Designing a nanobody against CzcR

How can a binder hold a surface that is part greasy, part charged and part bare backbone? This site on the transcriptional activator CzcR, from the Parcubacteria group, poses that problem. An alanine-rich helix lies beside a short strand, with leucines and valines on offer and aspartates and lysines around the edges. A binder has to cover the nonpolar parts without stranding polar groups that would otherwise be in water.

The target sequence is: MKKKILVIEDDFPLASALKNKLSKEGFSVRVARNGKSGLETFVSYKPDLILLDIVMPIMDGMEMLRLLRLEPSGKEAKVIVLTNLNDAAKTAQAVQRGVRDYLVKSDWKMADLIKKVKEKLK

The starting nanobody is: QVQLQESGGGLVQAGGSLRLSCTASGRTSSIVAMGWFRQAPGKDREFVAAIIRSDGNTDNAGSVKGRFTISRDNAKNTVYLQMNSLKPEDTAVYYCAALARRPEPGFELRWYWGQGTQVTVSS

Structure prediction before any mutation:
């Protein structure tokens, strides 16, 4: 069975690159471009992993994560946070929501991201 | 590979002030942000404040906004939490935390934690 990944990212080039590469690796992938549509897609799509860009309008992303943890299926949902170094302190709030995996958007190669996704989904 | 040591906790009356400090050692050049969390008895650990090492930008939890100020001394690898107008509900163990790059792979970040320092605010 294909594992399902929800990418929540408002930067279209990055979101498209993530979808294309992860799909080629055998994952089912959907993209949401803000926290509201991300939460809606989570409920209908029921992804096995969320890649959450917190450098979007931060209240939208953090509010999405807060509401996600209130959903019965969202309490244990696996999340990897994507951040910039200039916004890295904002990941502190995601710690309260049980997020332990944080990647620097500008520094990873796609192959390294794929490896991390596969490790998280074992 | 990052170690954190807190100091400055103690007992203080409501309305009083305390200043916490936290010094980092080890791979301190890998630190991108430092901050404070707290855990009250029977509650989950909660975010208090954080500061970006490079530019000094800060973020504070709403519950402490206007009362707590985080600051830094990069030369000493130290952050401070100035806590003013303390309330009994601020009673908790305060943990210093640092967000640092892992040595491999360098694009991953990990939070490192201190041992905590007790702050008790009496009414």
């Amino acid at each position: 069975m294909k594992k399902k990944i929800l990418v929540i990212e408002d930067d279209f080039p990055l979101a498209s690159a993530l979808k294309n590469k992860l799909s080629k690796e055998g994952f089912s992938v959907r993209v949401a471009r803000n926290g509201k549509s991300g939460l809606e897609t989570f409920v209908s799509y029921k992804p096995d992993l969320i890649l959450l860009d917190i450098v979007m309008p931060i209240m939208d992303g953090m509010e999405m994560l807060r509401l996600l943890r209130l959903e019965p299926s969202g309490k244990e949902a696996k999340v990897i946070v994507l951040t910039n170094l200039n916004d890295a302190a904002k990941t502190a709030q995601a710690v309260q929501r049980g997020v332990r995996d944080y990647l620097v958007k500008s520094d990873w190669k796609m192959a390294d991201l794929i490896k991390k996704v596969k490790e998280k989904l074992k | 590979q990052v170690q954190l040591q807190e100091s400055g906790g103690g007992l203080v009356q409501a309305g009083g002030s305390l200043r916490l400090s936290c010094t980092a050692s080890g791979r301190t050049s890998s630190i991108v942000a430092m901050g404070w969390f707290r855990q009250a008895p029977g509650k989950d650990r909660e975010f208090v404040a954080a500061i970006i090492r490079s530019d000094g930008n800060t973020d504070n939890a709403g519950s402490v906004k206007g009362r707590f100020t985080i600051s830094r001394d990069n030369a000493k690898n130290t952050v401070y939490l100035q806590m003013n107008s303390l309330k009994p509900e601020d009673t908790a163990v305060y943990y210093c935390a640092a967000l640092a790059r892992r040595p491999e792979p360098g694009f991953e970040l990990r939070w490192y934690w201190g041992q905590g320092t007790q702050v008790t605010v009496s009414s």

Residues are numbered sequentially along each chain, not by an antibody scheme. Every structure and outcome here is a prediction, and none rests on a binding measurement. Each trial mutates the binder and is compared with the incumbent, the best design up to that point.

1. What does L109R do in CDR3? Predicted affinity decreases sharply. In the starting design, binder Leu109 lies against the target's Leu85 and Val104, while its backbone hydrogen-bonds to the backbone of target Tyr102. With arginine, the model cannot place the nanobody reliably. The likely cause is a long, charged side chain in nonpolar surroundings that offer little compensation for its lost water. The starting design remains the incumbent.

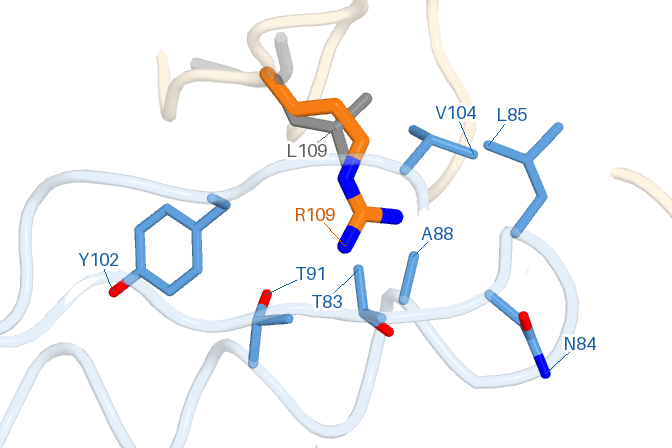
L109R, overlaid on the earlier pose near target Leu85, Tyr102 and Val104, with the old side chain gray, the new one orange and target residues blue. These views use one predicted model apiece and draw its polar contacts as dashes; the text goes by what most predictions agree on, which may be fewer bonds.

2. How do A33V, S54N and L109I fare together? The variant is expected to be a weaker binder and is dropped. Binder Ala33 in CDR1 has no consistent target contact, and Ser54 in CDR2 only grazes target Asn86, so Leu109 is the one well-engaged residue replaced. Isoleucine is just as nonpolar but branches nearer the backbone, which may spoil the fit against target Leu85 and Val104. With three mutations and an uncertain binding position, that is only a suspicion.

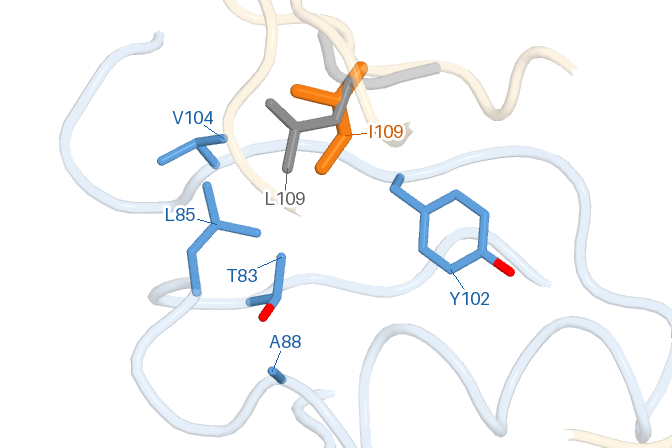
L109I beside target Leu85, Tyr102 and Val104.

3. What follows from A33H with L109G? By the model, this nanobody is far less likely to bind, and it is set aside. Glycine removes the side chain that covers target Leu85 and Val104, and may loosen the backbone that pairs with target Tyr102. Histidine meanwhile adds a polar ring where the binder had only a methyl group. No dependable complex emerges, and either mutation could be responsible.

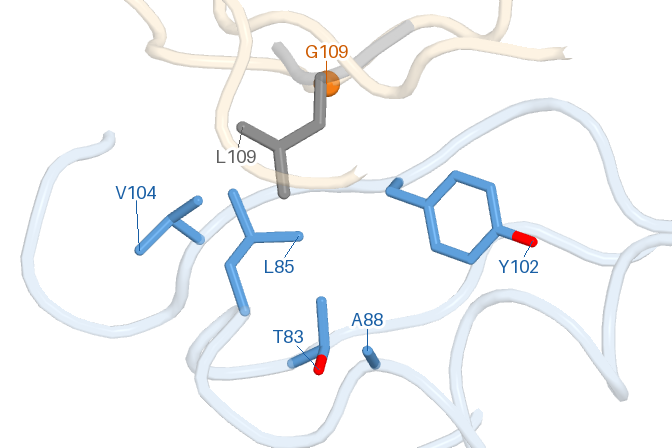
L109G with target Leu85, Tyr102 and Val104.

4. What about V32Y on its own, in CDR1? It is predicted to bind much more weakly, so the incumbent stays. Binder Val32 makes a compact nonpolar contact with target Leu85, whereas the tyrosine variant has no well-defined position on the target. A plausible reading is that the large, rigid ring cannot fit where valine sits.

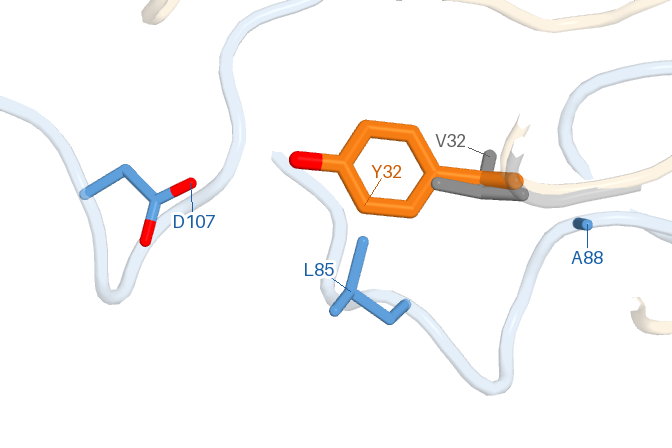
V32Y near target Leu85, Ala88 and Asp107.

5. Where do I52V, F107K and W111N lead? The combination is far inferior by the score and is discarded. Binder Phe107 rests against the target's Leu103, Asp107, Trp108 and Asp112, with a backbone hydrogen bond to Val104. Binder Trp111 covers target Ala92, Val95 and Tyr102 and hydrogen-bonds to Thr91. Replacing both rings with polar groups probably costs much buried surface, while valine shortens the CDR2 side chain that touches target Ala89. The model finds no trustworthy arrangement, and the three effects cannot be separated.

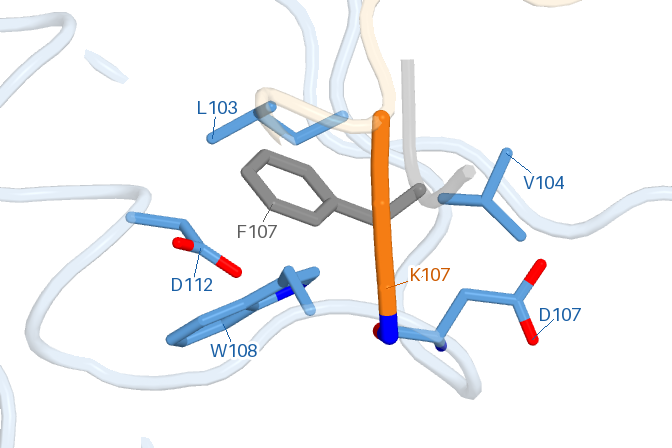
F107K among target Leu103, Val104, Asp107, Trp108 and Asp112.

6. What happens with N57D in CDR2 plus R102L and G106Q in CDR3? Predicted affinity increases, and this variant becomes the incumbent. None of the three binder positions holds a consistent target contact before or after, so the contacts do not explain the gain. Lower positive charge or a less flexible CDR3 might contribute, but no single mutation can be credited.

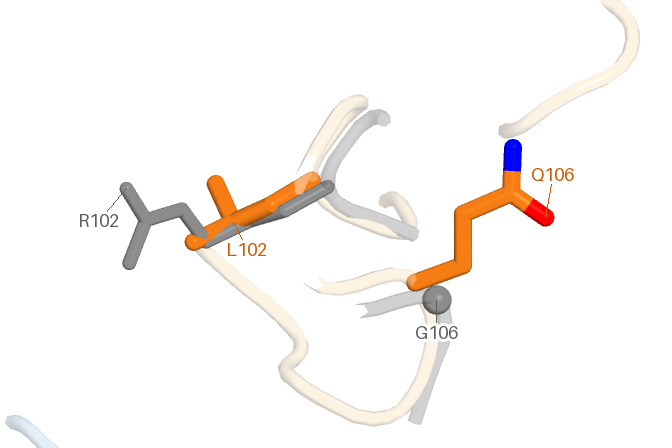
G106Q and R102L, with no target residue near enough to be drawn.

7. How does the design respond to V32R and I51K? It is less likely to bind, by the model, and neither mutation is kept. Binder Arg32 still touches target Leu85, perhaps because its flexible hydrocarbon stem can partly stand in for valine. In CDR2, Ile51 brushes target Ala89, while Lys51 makes no lasting contact. These small changes say little about the cause, which could lie with either new charge.

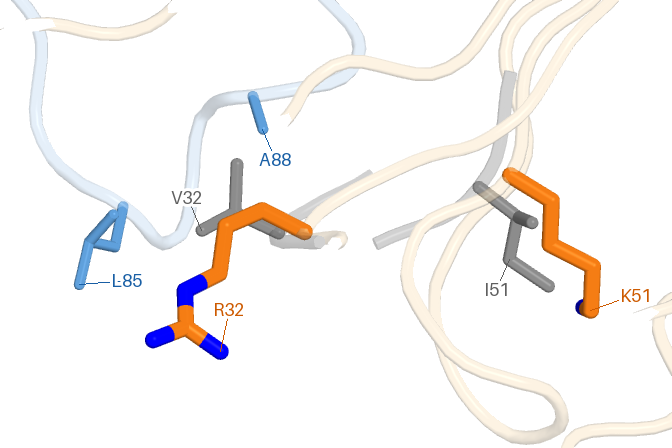
V32R and I51K, shown with target Leu85 and Ala88.

8. Does I52L, a swap between isomers, make a difference? The variant is predicted to bind more tightly and takes over as incumbent. In the previous incumbent, binder Ile52 touches the target's Asn86, Asp87 and Ala89. Leucine keeps Asn86 and Ala89 but exchanges Asp87 for Ala88. Moving the branch point away from the backbone seems to suit the spot where the target's loop enters its helix.

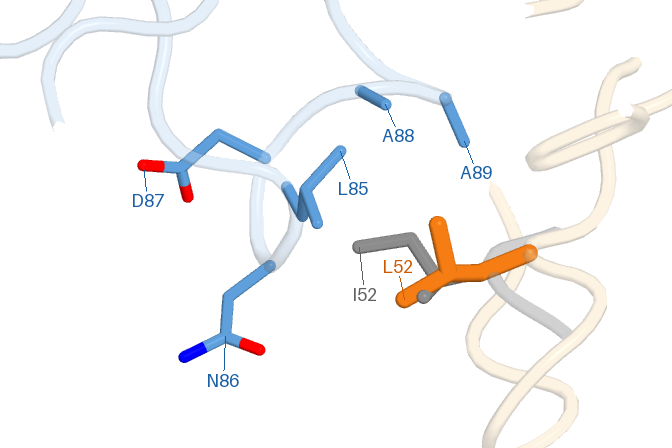
I52L against the target stretch from Leu85 to Ala89.

9. What comes of R101Y paired with L109M? The result is expected to be a much weaker binder and is not retained. Binder Arg101 in CDR3 lies against target Leu85 and forms a salt bridge with target Asp107, which neutral tyrosine cannot reproduce. Methionine puts a flexible, unbranched chain where Leu109 now meets target Tyr102 and Val104. Either change could be costly, and the modelled complex is too uncertain to show which.

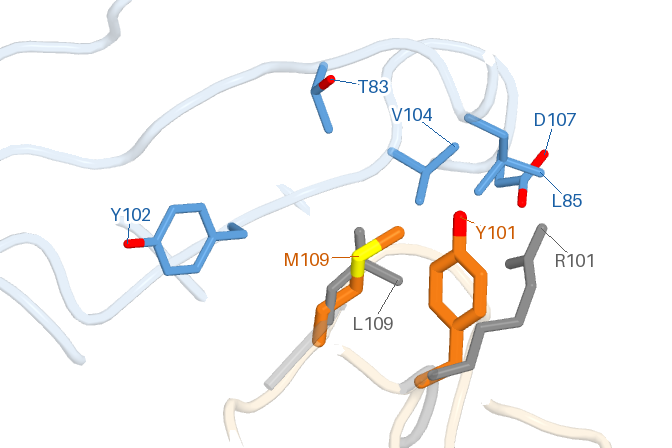
L109M and R101Y, superimposed on the earlier pose near target Leu85, Tyr102, Val104 and Asp107.

10. What is the effect of A33G, L52I and D57Y? Predicted affinity decreases steeply, leaving the incumbent in place. Binder Ala33 by now touches target Ala88 and Ala89, and glycine loses both. Ile52 returns to target Asp87 in place of Ala88, undoing the mutation from trial 8. Tyr57 lacks even the faint contact that Asp57 has with target Ala89 and Lys90. Together these changes appear to weaken the hold on the start of the helix, though their shares are unknown.

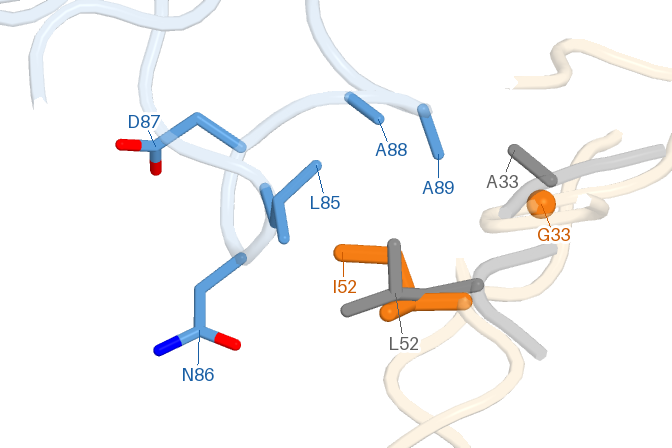
L52I and A33G alongside target Asn86, Asp87, Ala88 and Ala89.

11. How does V32N compare? By the score it is far inferior, and valine stays. In the incumbent, binder Val32 touches target Leu85 and Ala88. Asparagine keeps Leu85 and adds a hydrogen bond to its backbone, but loses Ala88. The interface also shifts: binder Ala33, Ala50 and Leu52 all lose target Ala89. Binder Asp59 picks up that residue and Leu109 gains target Leu85, while binder Arg110 comes close to the like-charged target Lys116. The new hydrogen bond apparently cannot pay for the disturbed fit.

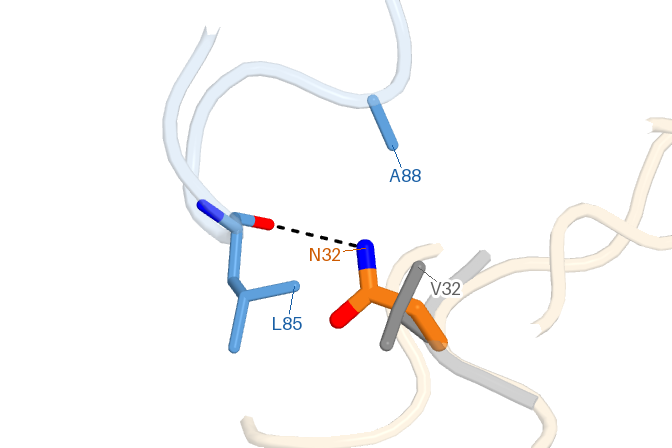
V32N next to target Leu85 and Ala88.

12. What does D57F bring to CDR2? Predicted affinity is essentially unchanged, so the incumbent is kept. Binder Asp57 only skims target Ala89 and Lys90, whereas phenylalanine settles against Lys90, whose hydrocarbon stem can support a ring. At the same time, binder Leu52 loses target Ala89. The gain and the loss may simply cancel.

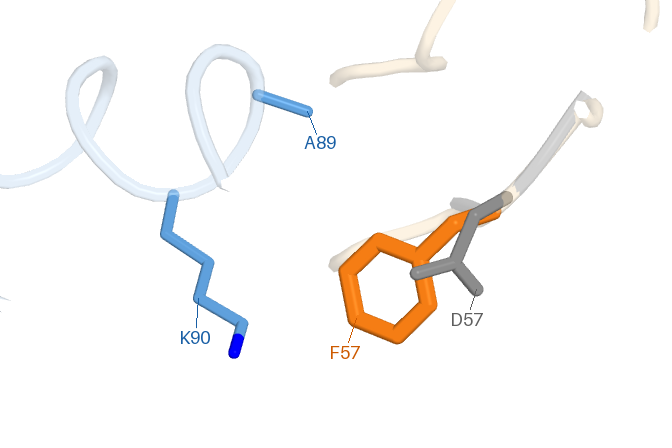
D57F beside target Ala89 and Lys90.

13. And if L52N accompanies D57F? This pair is expected to make a stronger binder, and it becomes the incumbent. Binder Phe57 again leans on target Lys90, and Ala33 loses target Ala89. Asn52 trades leucine's nonpolar contacts for hydrogen bonds to the backbone of target Asn86 and Ala89. The first turn of a helix exposes unpaired backbone groups, which a short amide is well suited to meet. Since D57F alone is neutral, the gain points to L52N, although it is tested only with Phe57 present.

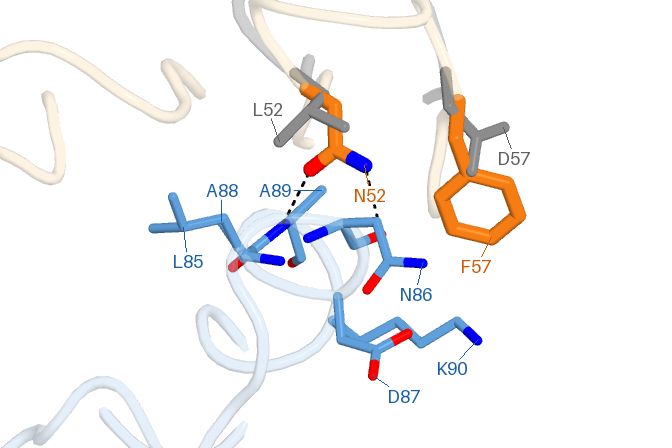
L52N and D57F along the target segment from Asn86 to Lys90.

14. What results from A33P with F107D? The nanobody is predicted to bind far more weakly, and both mutations are rejected. Aspartate removes the binder ring that covers target Leu103 and Trp108, and would put a negative charge near target Asp107 and Asp112. Proline constrains the backbone where binder Ala33 touches target Ala88. Both are plausible liabilities, but the model settles on no clear binding position that might distinguish them.

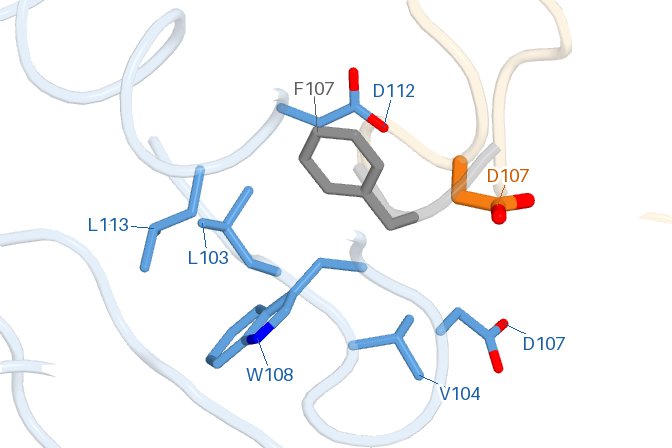
F107D, placed on the earlier pose among target Leu103, Asp107, Trp108 and Asp112.

15. How do D55E, E108D and L109F perform? The model makes binding much less likely, and the incumbent stands. Binder Asp55 in CDR2 has only a glancing contact with target Asn86. Binder Glu108 touches target Leu103 and forms a salt bridge with Lys116, despite the nearby negative charge of target Asp101. The shorter aspartate may not reach that lysine, and phenylalanine at 109 may crowd target Tyr102 and Val104. These remain guesses, since the variant has no reliable modelled position.

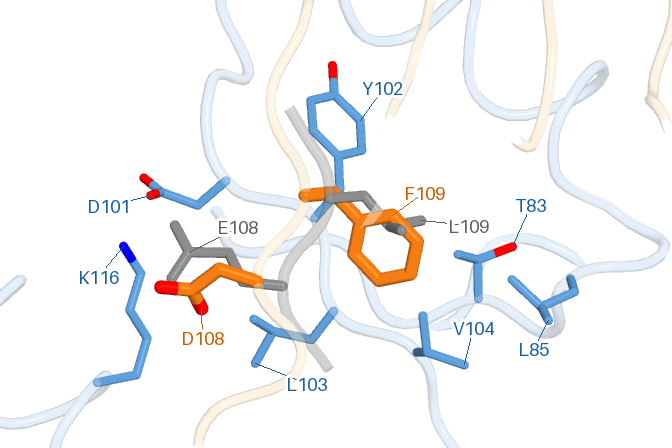
E108D and L109F, mapped onto the earlier pose near target Asp101, Tyr102, Leu103, Val104 and Lys116.

The best design overall comes from trial 13 and carries I52N, N57F, R102L and G106Q relative to the start. It is predicted to bind much more tightly than the starting nanobody, and its interface is modelled with confidence.

Its sequence is: QVQLQESGGGLVQAGGSLRLSCTASGRTSSIVAMGWFRQAPGKDREFVAAINRSDGFTDNAGSVKGRFTISRDNAKNTVYLQMNSLKPEDTAVYYCAALARLPEPQFELRWYWGQGTQVTVSS

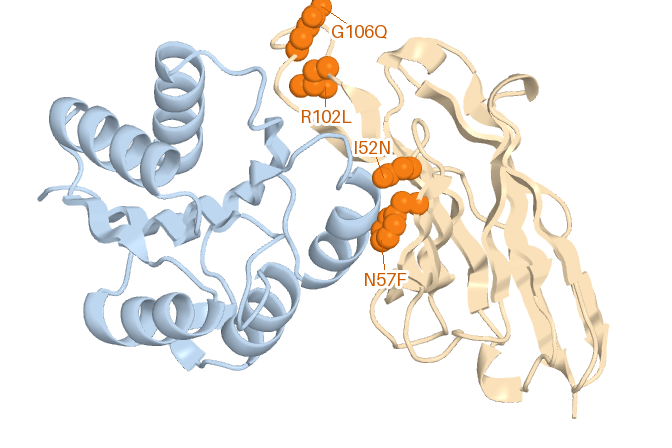
The whole final complex, with the target pale blue, the binder pale orange and side chains that differ from the start as orange spheres.

So what does this target want from a binder? The predictions favor a CDR3 that pairs with the target strand, through backbone hydrogen bonds from binder Phe107 to Val104 and from binder Leu109 to Tyr102. Around that pairing they favor aromatic rings at 107 and 111, leucine at 109, and salt bridges from binder Arg101 to target Asp107 and binder Glu108 to target Lys116. Every variant altering these positions fares worse in the model, although only L109R is tested alone.

Along the helix, the predictions favor compact nonpolar residues at binder 32 and 33, facing target Leu85 and Ala88, and an asparagine at 52 that bonds to the backbone. Position 57 accepts aspartate or phenylalanine about equally. Binder framework residues Phe37, Phe47 and Trp113, never varied here, cover the helix around target Ala92 and Val95. The changes to avoid, by these predictions, are a large ring or polar group at 32, a charge at 109, loss of the CDR3 aromatics, and new hydrogen bonds that come at the expense of the surrounding fit.